Varying a nanobody against a bacterial helix-turn-helix protein

The target is a bacterial Cro/C1-type HTH DNA-binding domain-containing protein.

Target sequence: MLQLRIDEILDEQEHTKYWLFKRMEPMSYQNFNKIYNNETSSIKFDTLEKLKNALGVNYDDLFREIQN

Starting nanobody, numbered sequentially rather than by an antibody scheme: EVQLVESGGGVVQPGGSLRLSCAASGFLIRFTRMHWYRQAAGIERELIASIAFGRDIDYVKSVKGRFTISRDNSENTMYLQMNSLRAEDTGLYYCAKRKRRAEILPGDTEEQRFYWGQGTLVTVSS

Structure prediction before any mutation:
């Protein structure tokens, strides 16, 4: 199962969830929170690009695979 | 396993320069906030600089303008260039990485929430 590892990246960088949320504006907090918690089944390419640029990682660093 | 090894300390005169290195293993510094701390005798370790992605660099007031933190991602090594050194810069210099949340135990002190190197001694004396 594919997930975003935003929580792990922020932990490694010592940034807060709020720090990232501010860099994802004008996205609503509700939408950001669903993405952050892996509660969505899809994500826009524009959103992936914002995440990658804000976190300073490569696109493949955004993802982890979890075995069911 | 996470390991941090500092080097480059020594004895210099006031106004002199030193460049410290922190060789890291067990993780990639590119993705991780890295810290320099220093400890003078009889004082708690104090944060002096940190670096994360891009231009996410912070300095305490006492070193800003004199010290420059940088990293070489290909060598997995962080640096601290220290210029215009003063007697009060004398101390043991440590690089540090904060432990991941999953590695921190209830009751850990703030110092126990970091991986530390062994330190490198900087002495500024006339």
């Amino acid at each position: 199962m594919l997930q975003l590892r935003i929580d792990e990246i922020l932990d490694e960088q010592e940034h807060t969830k709020y720090w990232l949320f501010k860099r994802m504006e004008p996205m609503s907090y509700q939408n950001f929170n669903k993405i952050y918690n892996n509660e969505t089944s899809s994500i826009k390419f524009d959103t992936l690009e914002k995440l990658k640029n804000a976190l300073g990682v490569n696109y493949d660093d955004l993802f982890r695979e979890i075995q069911n | 396993e996470v390991q941090l090894v500092e080097s480059g300390g020594g004895v210099v005169q006031p106004g002199g320069s030193l460049r410290l290195s922190c060789a890291a293993s067990g993780f990639l510094i590119r993705f991780t906030r890295m810290h320099w701390y220093r400890q003078a005798a009889g004082i708690e370790r104090e944060l002096i600089a940190s670096i994360a992605f891009g231009r996410d660099i912070d300095y305490v007031k006492s070193v800003k303008g004199r010290f420059t933190i940088s990293r070489d991602n290909s060598e997995n090594t962080m640096y601290l260039q220290m210029n215009s050194l003063r007697a009060e810069d004398t101390g043991l210099y440590y690089c540090a990485k904060r432990k991941r949340r999953a590695e921190i135990l209830p009751g850990d002190t703030e110092e126990q929430r970091f991986y530390w190197g062994q330190g490198t001694l900087v002495t500024v004396s006339s």

Every structure and binding outcome here is a prediction, with no laboratory measurement behind it.

The first step is F31H, in the binder's CDR1 loop, and in the model it leaves the binder no more or less sticky toward the target. Phe31 rests against the target's Asp61, and histidine hydrogen-bonds to the same residue. The polar contact seems a fair trade for the packing. The starting design remains the parent, the best design so far and the one each new mutation is made on.

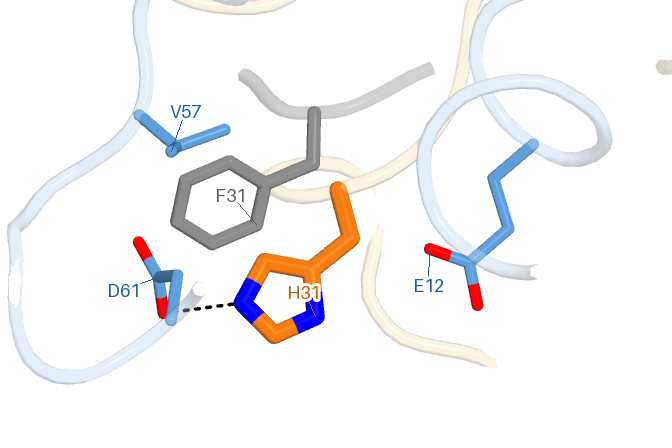
F31H, with the old side chain in gray, the new one in orange, and target residues Glu12, Val57 and Asp61 in blue. The close-ups each come from a single predicted structure, whose polar contacts are dashed; the text follows the consensus of the predictions, so the two can differ.

R33Y, also in CDR1, is likely a setback. Arg33 pairs its backbone with that of the target's Glu12, hydrogen-bonds to the backbone of Gln13, and lies against Gln13 and Glu14. With tyrosine, the model finds no reliable way to dock the binder. A flexible, positive side chain plausibly suits this acidic stretch better than a rigid ring, and Arg33 stays.

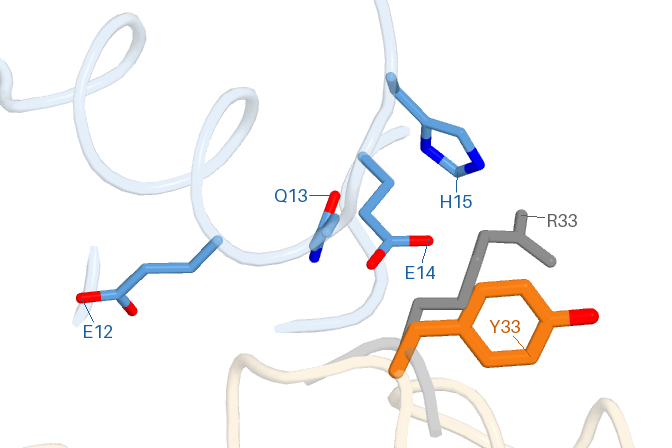
R33Y beside target residues Glu12, Gln13, Glu14 and His15.

Per the model, R100H in CDR3 probably lowers affinity for the target. Arg100 only grazes the target's Asp11, yet the histidine variant has no dependable placement. So faint a contact does not explain the loss, although giving up a positive charge near an acidic surface may contribute. The mutation is dropped.

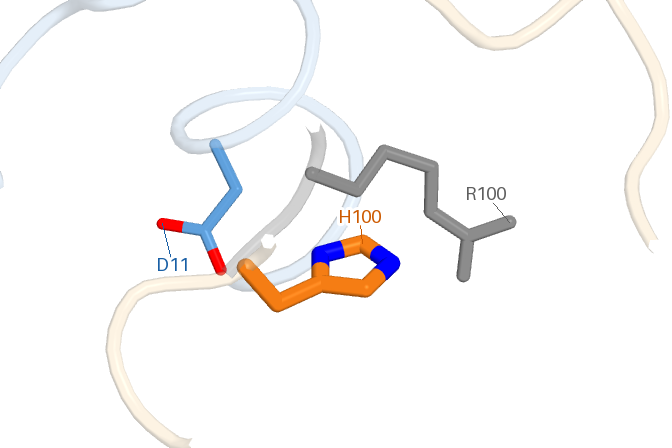
R100H near the target's Asp11.

The H35L variant, changed in CDR1, is predicted to bind less tightly than the parent. His35 hydrogen-bonds to the target's Glu14, which a leucine side chain cannot do, and the variant's position on the target becomes uncertain. That carboxylate appears to need a polar partner, so the parent keeps His35.

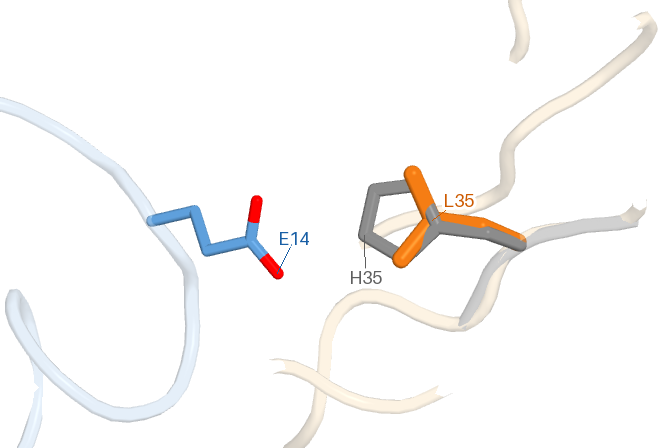
H35L, with the variant laid onto the earlier design's pose, beside the target's Glu14.

Relative to the parent, R30L in CDR1 is likely detrimental to binding. Arg30 makes only glancing contact with the target's Asn58, but with leucine the model cannot settle on a complex. The contacts offer little explanation, though longer-range attraction from the arginine's charge is a possibility. Arg30 is retained.

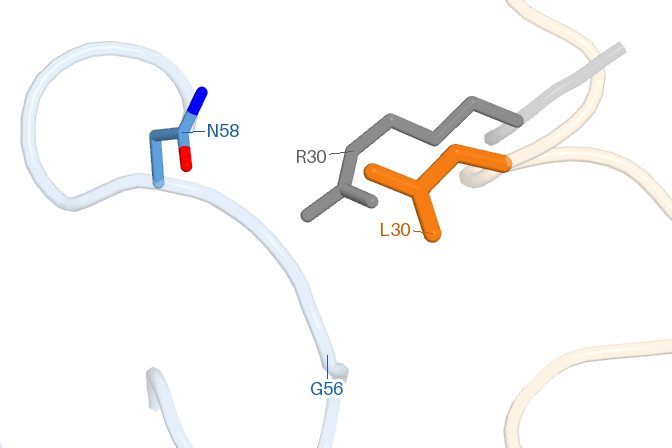
R30L near target residues Gly56 and Asn58.

A102L, in CDR3, leaves the modelled binder about as sticky as before. Neither alanine nor leucine makes a lasting contact with the target, so the extra hydrophobic surface presumably has nothing to cover. The parent is unchanged.

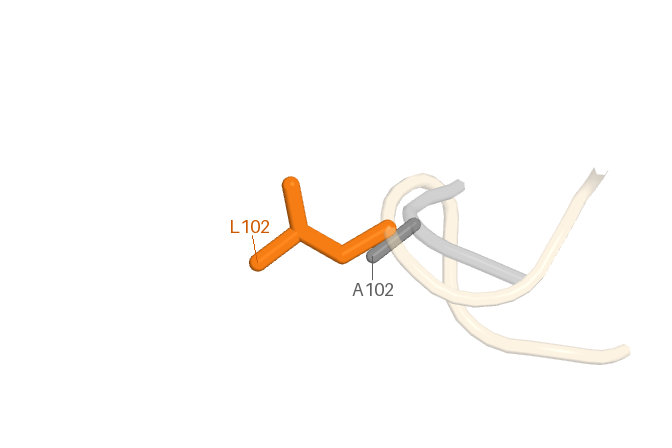
A102L, with no target residue close enough to draw.

D56Y, in CDR2, is likely a wash. The binder's Asp56 hydrogen-bonds to the target's His15, whereas tyrosine leans against both His15 and Trp19. Contact among rings may roughly repay the lost hydrogen bond, but it brings no net gain and is not carried forward.

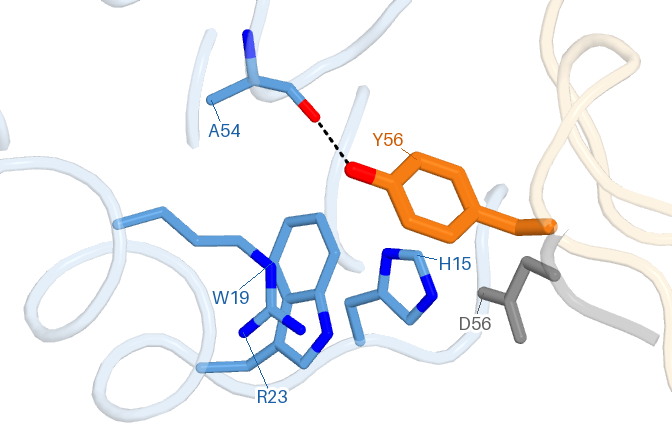
D56Y among target residues His15, Trp19, Arg23 and Ala54.

According to the model, A52V in CDR2 probably boosts affinity. Ala52 has no consistent contact with the target, while valine reaches the target's Gln13, and the binder's neighboring Phe53 now settles against Gln13 as well. The two added methyl groups seem to fill a small gap at the interface. This variant becomes the parent.

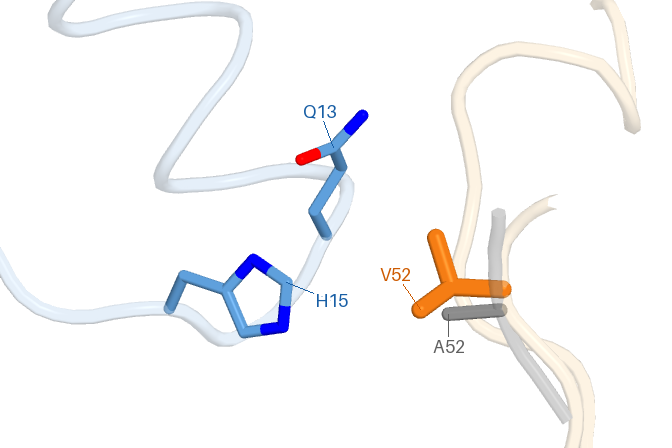
A52V beside target residues Gln13 and His15.

With V52E at the same position, the complex is expected to be less tight than the parent's. Valine sits against the target's Gln13, whereas glutamate yields no trustworthy binding arrangement. A likely reason is that a longer, negative side chain is costly to bury, especially close to the target's own acidic residues. Val52 stays.

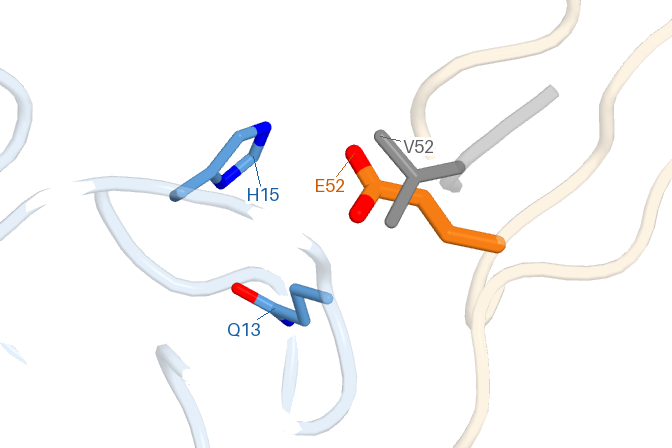
V52E beside target residues Gln13 and His15.

F53W, next along CDR2, is likely neutral for binding relative to the parent. Phe53 touches the target's Gln13, Leu55 and Gly56. Tryptophan keeps only the Gly56 contact but adds a hydrogen bond to that residue's backbone. The gain and the losses apparently cancel, and the parent stands.

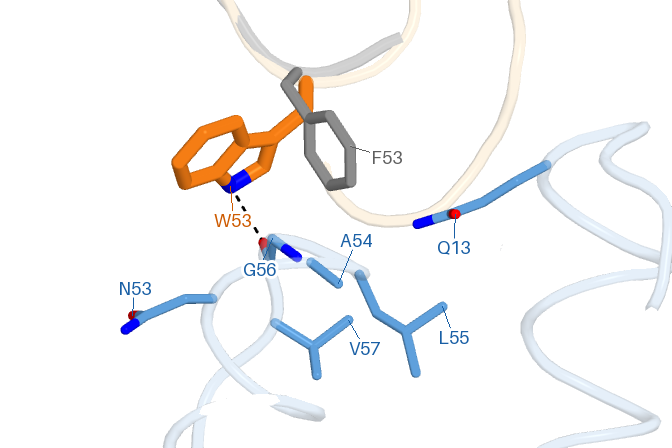
F53W with target residues Gln13 and Asn53 through Val57.

F53N renders the binder stickier toward the target in the prediction. Of phenylalanine's contacts with the target's Gln13, Leu55 and Gly56, asparagine retains only the last, and the binder's Asp56 also loses its hydrogen bond to the target's His15. These contacts do not explain the gain. Perhaps a small polar residue is easier to accommodate here than either aromatic ring. The variant becomes the parent, carrying A52V and F53N.

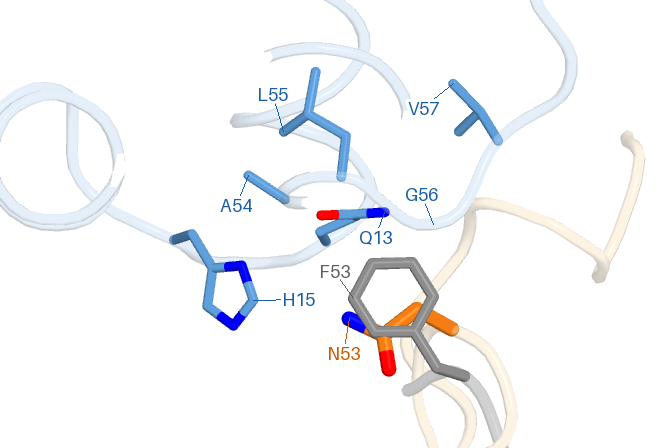
F53N with target residues Gln13, His15 and Ala54 through Val57.

K97H, in CDR3, is likely a step backward. Lys97 forms a salt bridge with the target's Glu12, while the shorter, mostly uncharged histidine holds no stable contact. The binder's Phe31 also loses touch with the target's Glu12 and Val57, and its Thr32 loses a hydrogen bond to Glu12. Hydrogen bonds do appear in CDR2, from Asn53 to the target's Leu55 backbone and from Asp56 to the target's His15, but they seem not to replace the grip on Glu12. Lys97 stays.

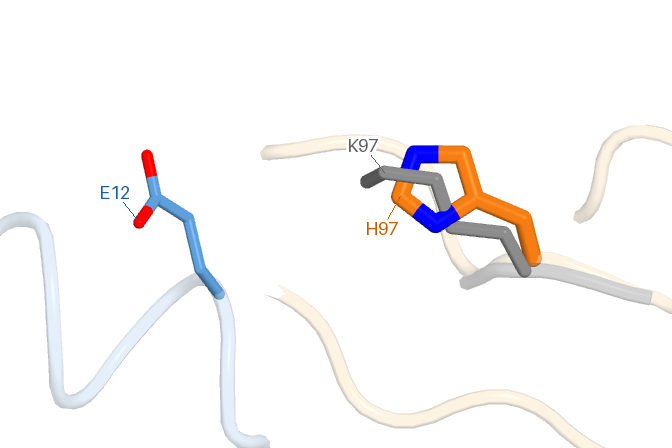
K97H near the target's Glu12.

The next step combines F31I and T32R in CDR1, D56N in CDR2 and R101K in CDR3, and per the model the set probably raises affinity. Phe31 lies against the target's Arg5, Glu12, Val57 and Asp61; isoleucine keeps Val57 and uses its own backbone to hydrogen-bond to Gln13. Arg32 replaces threonine's hydrogen bond to the target's Glu12 with packing and a salt bridge, but brings its positive charge close to the target's Arg5.

Asn56 hydrogen-bonds to the target's His15, which the parent's aspartate only brushes. Lys101 contacts the target's Asp11 just as arginine does, and the binder's Arg55 loses a hydrogen bond to the backbone of the target's Asn53. This step alone cannot assign credit to any one mutation, and all four pass into the new parent.

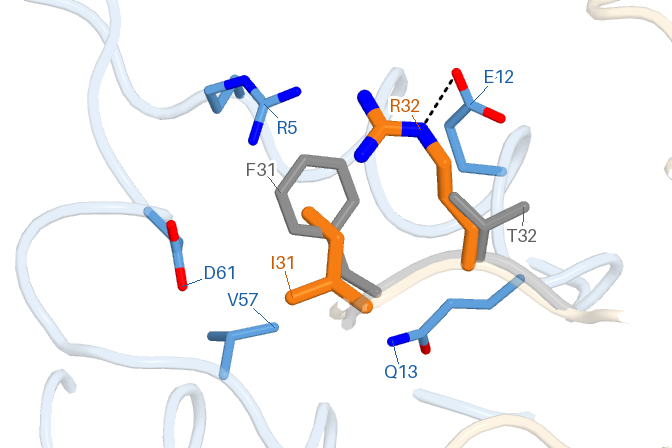
F31I and T32R among target residues Arg5, Glu12, Gln13, Val57 and Asp61.

R32T puts threonine back, and the resulting variant is predicted to bind more tightly than the parent. The salt bridge goes, leaving Thr32 in marginal contact with the target's Glu12, and the hydrogen bonds from the binder's Ile31 and Asn56 go too. In exchange, the binder's Arg30, Ile31 and Asn53 come to rest on the target's Asn58, Asp61 and Gly56, respectively. Removing bulk, along with a like charge beside the target's Arg5, may let the loops seat better. This variant is the new parent.

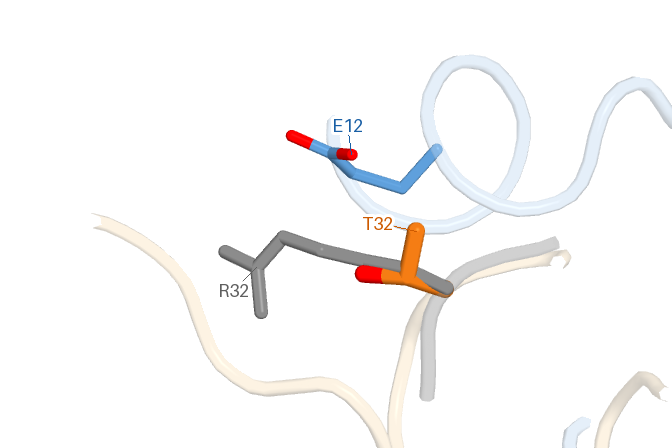
R32T beside the target's Glu12.

K101R, a reversal in CDR3, is likely neutral for binding compared with the parent. Both residues lie against the target's Asp11 and hydrogen-bond to it through their own backbone, so either long, positive side chain seems to serve. The parent keeps Lys101.

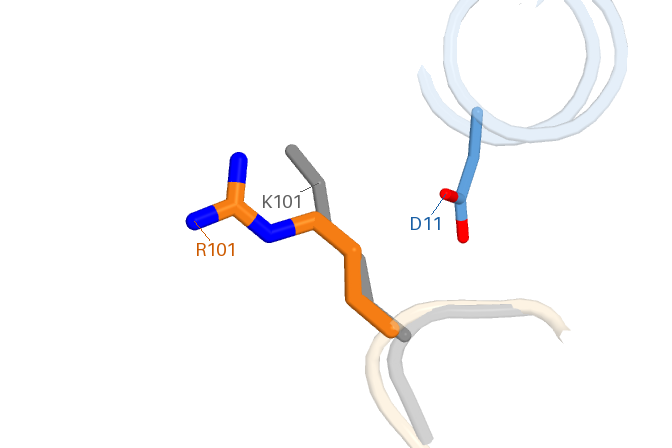
K101R beside the target's Asp11.

L105S, further along CDR3, makes the binder neither more nor less sticky in the model. Neither leucine nor serine steadily engages the target, which probably explains why swapping a greasy side chain for a polar one matters so little. The mutation is not kept.

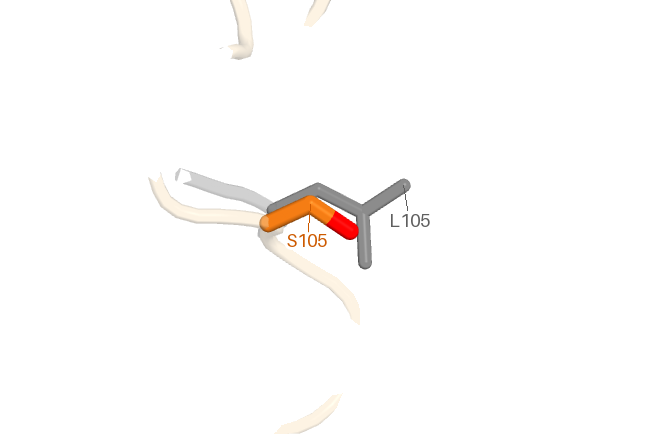
L105S, with no target residue near enough to be shown.

T32I, in CDR1, is likely a major setback. Isoleucine presses against the target's Glu12, which threonine only skims, and the backbone of the binder's Ile31 regains its hydrogen bond to the target's Gln13. Added contacts do not account for so large a loss. One reading is that a larger, nonpolar group crowds the carboxylate or shields it from water without offering a bond in return. Thr32 stays.

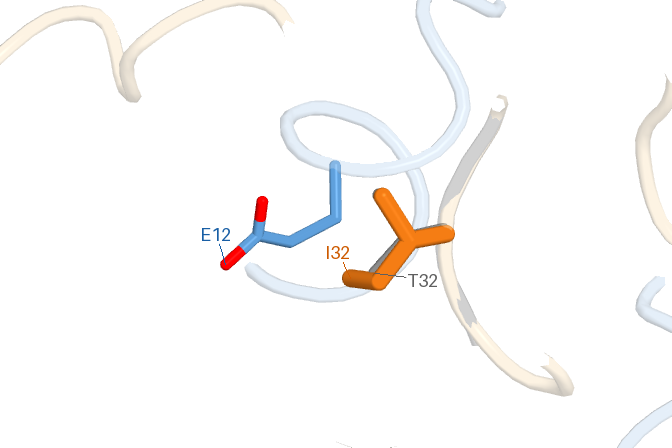
T32I beside the target's Glu12.

Per the model, R33N in CDR1 probably lowers affinity sharply. Asparagine keeps arginine's hydrogen bonds to the target backbone at Glu12 and Gln13 and still touches Gln13, but it loses the packing against Glu14 and a hydrogen bond to His15. The binder's Arg30, His35 and Val52 also let go of the target's Asn58, Glu14 and Gln13, respectively. Meanwhile Ile31 picks up the target's Glu8 and Ile9, and Thr32 its Glu12. This suggests that the binder shifts without arginine's reach and charge, and the parent is retained.

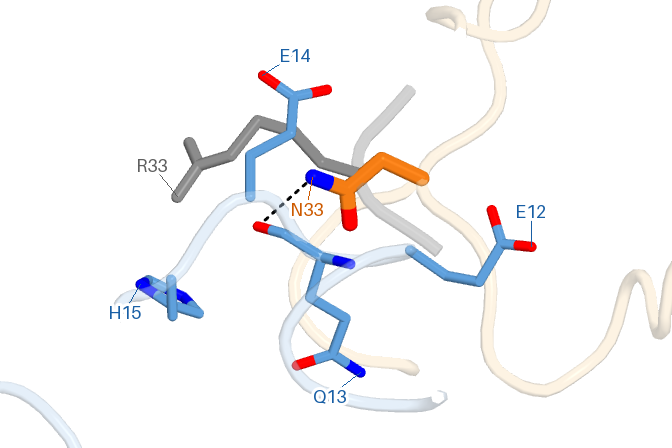
R33N beside target residues Glu12, Gln13, Glu14 and His15.

The H35Y variant is computed to bind about as tightly as the parent. Like histidine, tyrosine at this CDR1 position hydrogen-bonds to the target's Glu14, and it also lays its ring against that residue. Taken with the leucine result, this points to the hydrogen bond as the feature that matters. His35 remains.

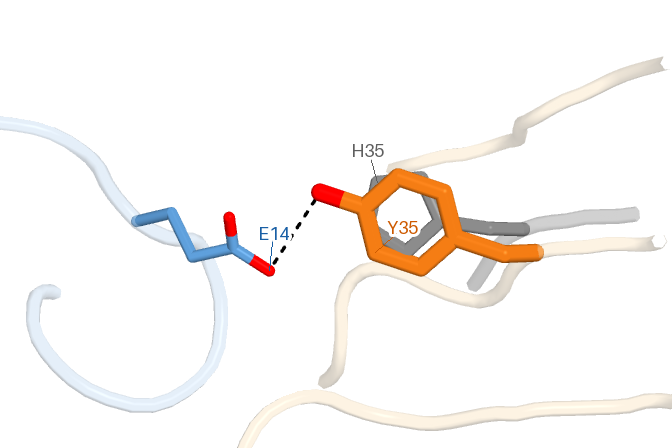
H35Y beside the target's Glu14.

The best design of the series is the one produced by the R32T step. It differs from the start by F31I, A52V, F53N, D56N and R101K, and it is predicted to bind far better, with a confidently modelled interface.

Its sequence is: EVQLVESGGGVVQPGGSLRLSCAASGFLIRITRMHWYRQAAGIERELIASIVNGRNIDYVKSVKGRFTISRDNSENTMYLQMNSLRAEDTGLYYCAKRKRKAEILPGDTEEQRFYWGQGTLVTVSS

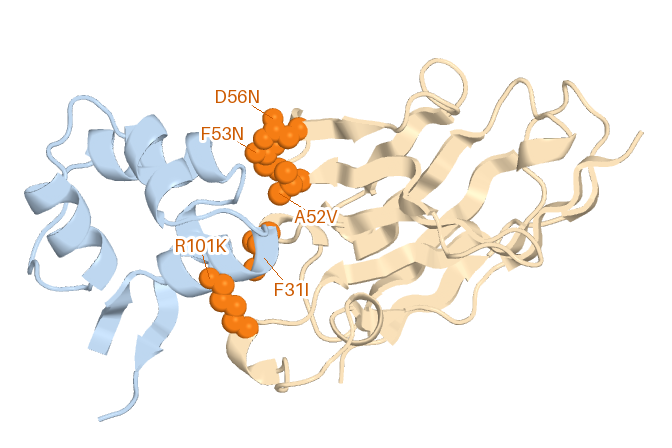
The whole final complex, with the target in pale blue, the binder in pale orange, and side chains that differ from the start as orange spheres.

The predictions favor a binder that meets the target's acidic stretch, Asp11 through Glu14, with positive charges and hydrogen bond donors. On the binder, that means the long side chain of Arg33 running along target residues Glu12 to His15, Lys97 bridging to Glu12, and histidine or tyrosine at position 35 bonding to Glu14. In CDR3, Arg98 and Arg100 lie against the target's Glu14 and Glu12, and either lysine or arginine at 101 covers Asp11.

Around that core, the predictions favor compact binder residues: valine at 52 against the target's Gln13, asparagine at 53 against Gly56, and threonine at 32. The binder's Arg30 and Ile31 cover the target's Val57, Asn58 and Asp61, with Arg30 forming a salt bridge to Asp61, although the contribution of Ile31 is never separated from that of Asn56. Binder positions 102 and 105 appear indifferent to the changes tried.

The changes to avoid, by these predictions, are stripping the positive side chains from binder positions 30, 33, 97 or 100, putting an acid at 52, and leaving position 35 unable to hydrogen-bond. Positive charge is not welcome everywhere, however, and more contact is not always better: at position 32, arginine and isoleucine both engage the target's Glu12 more closely than threonine does, and both are predicted to bind less well.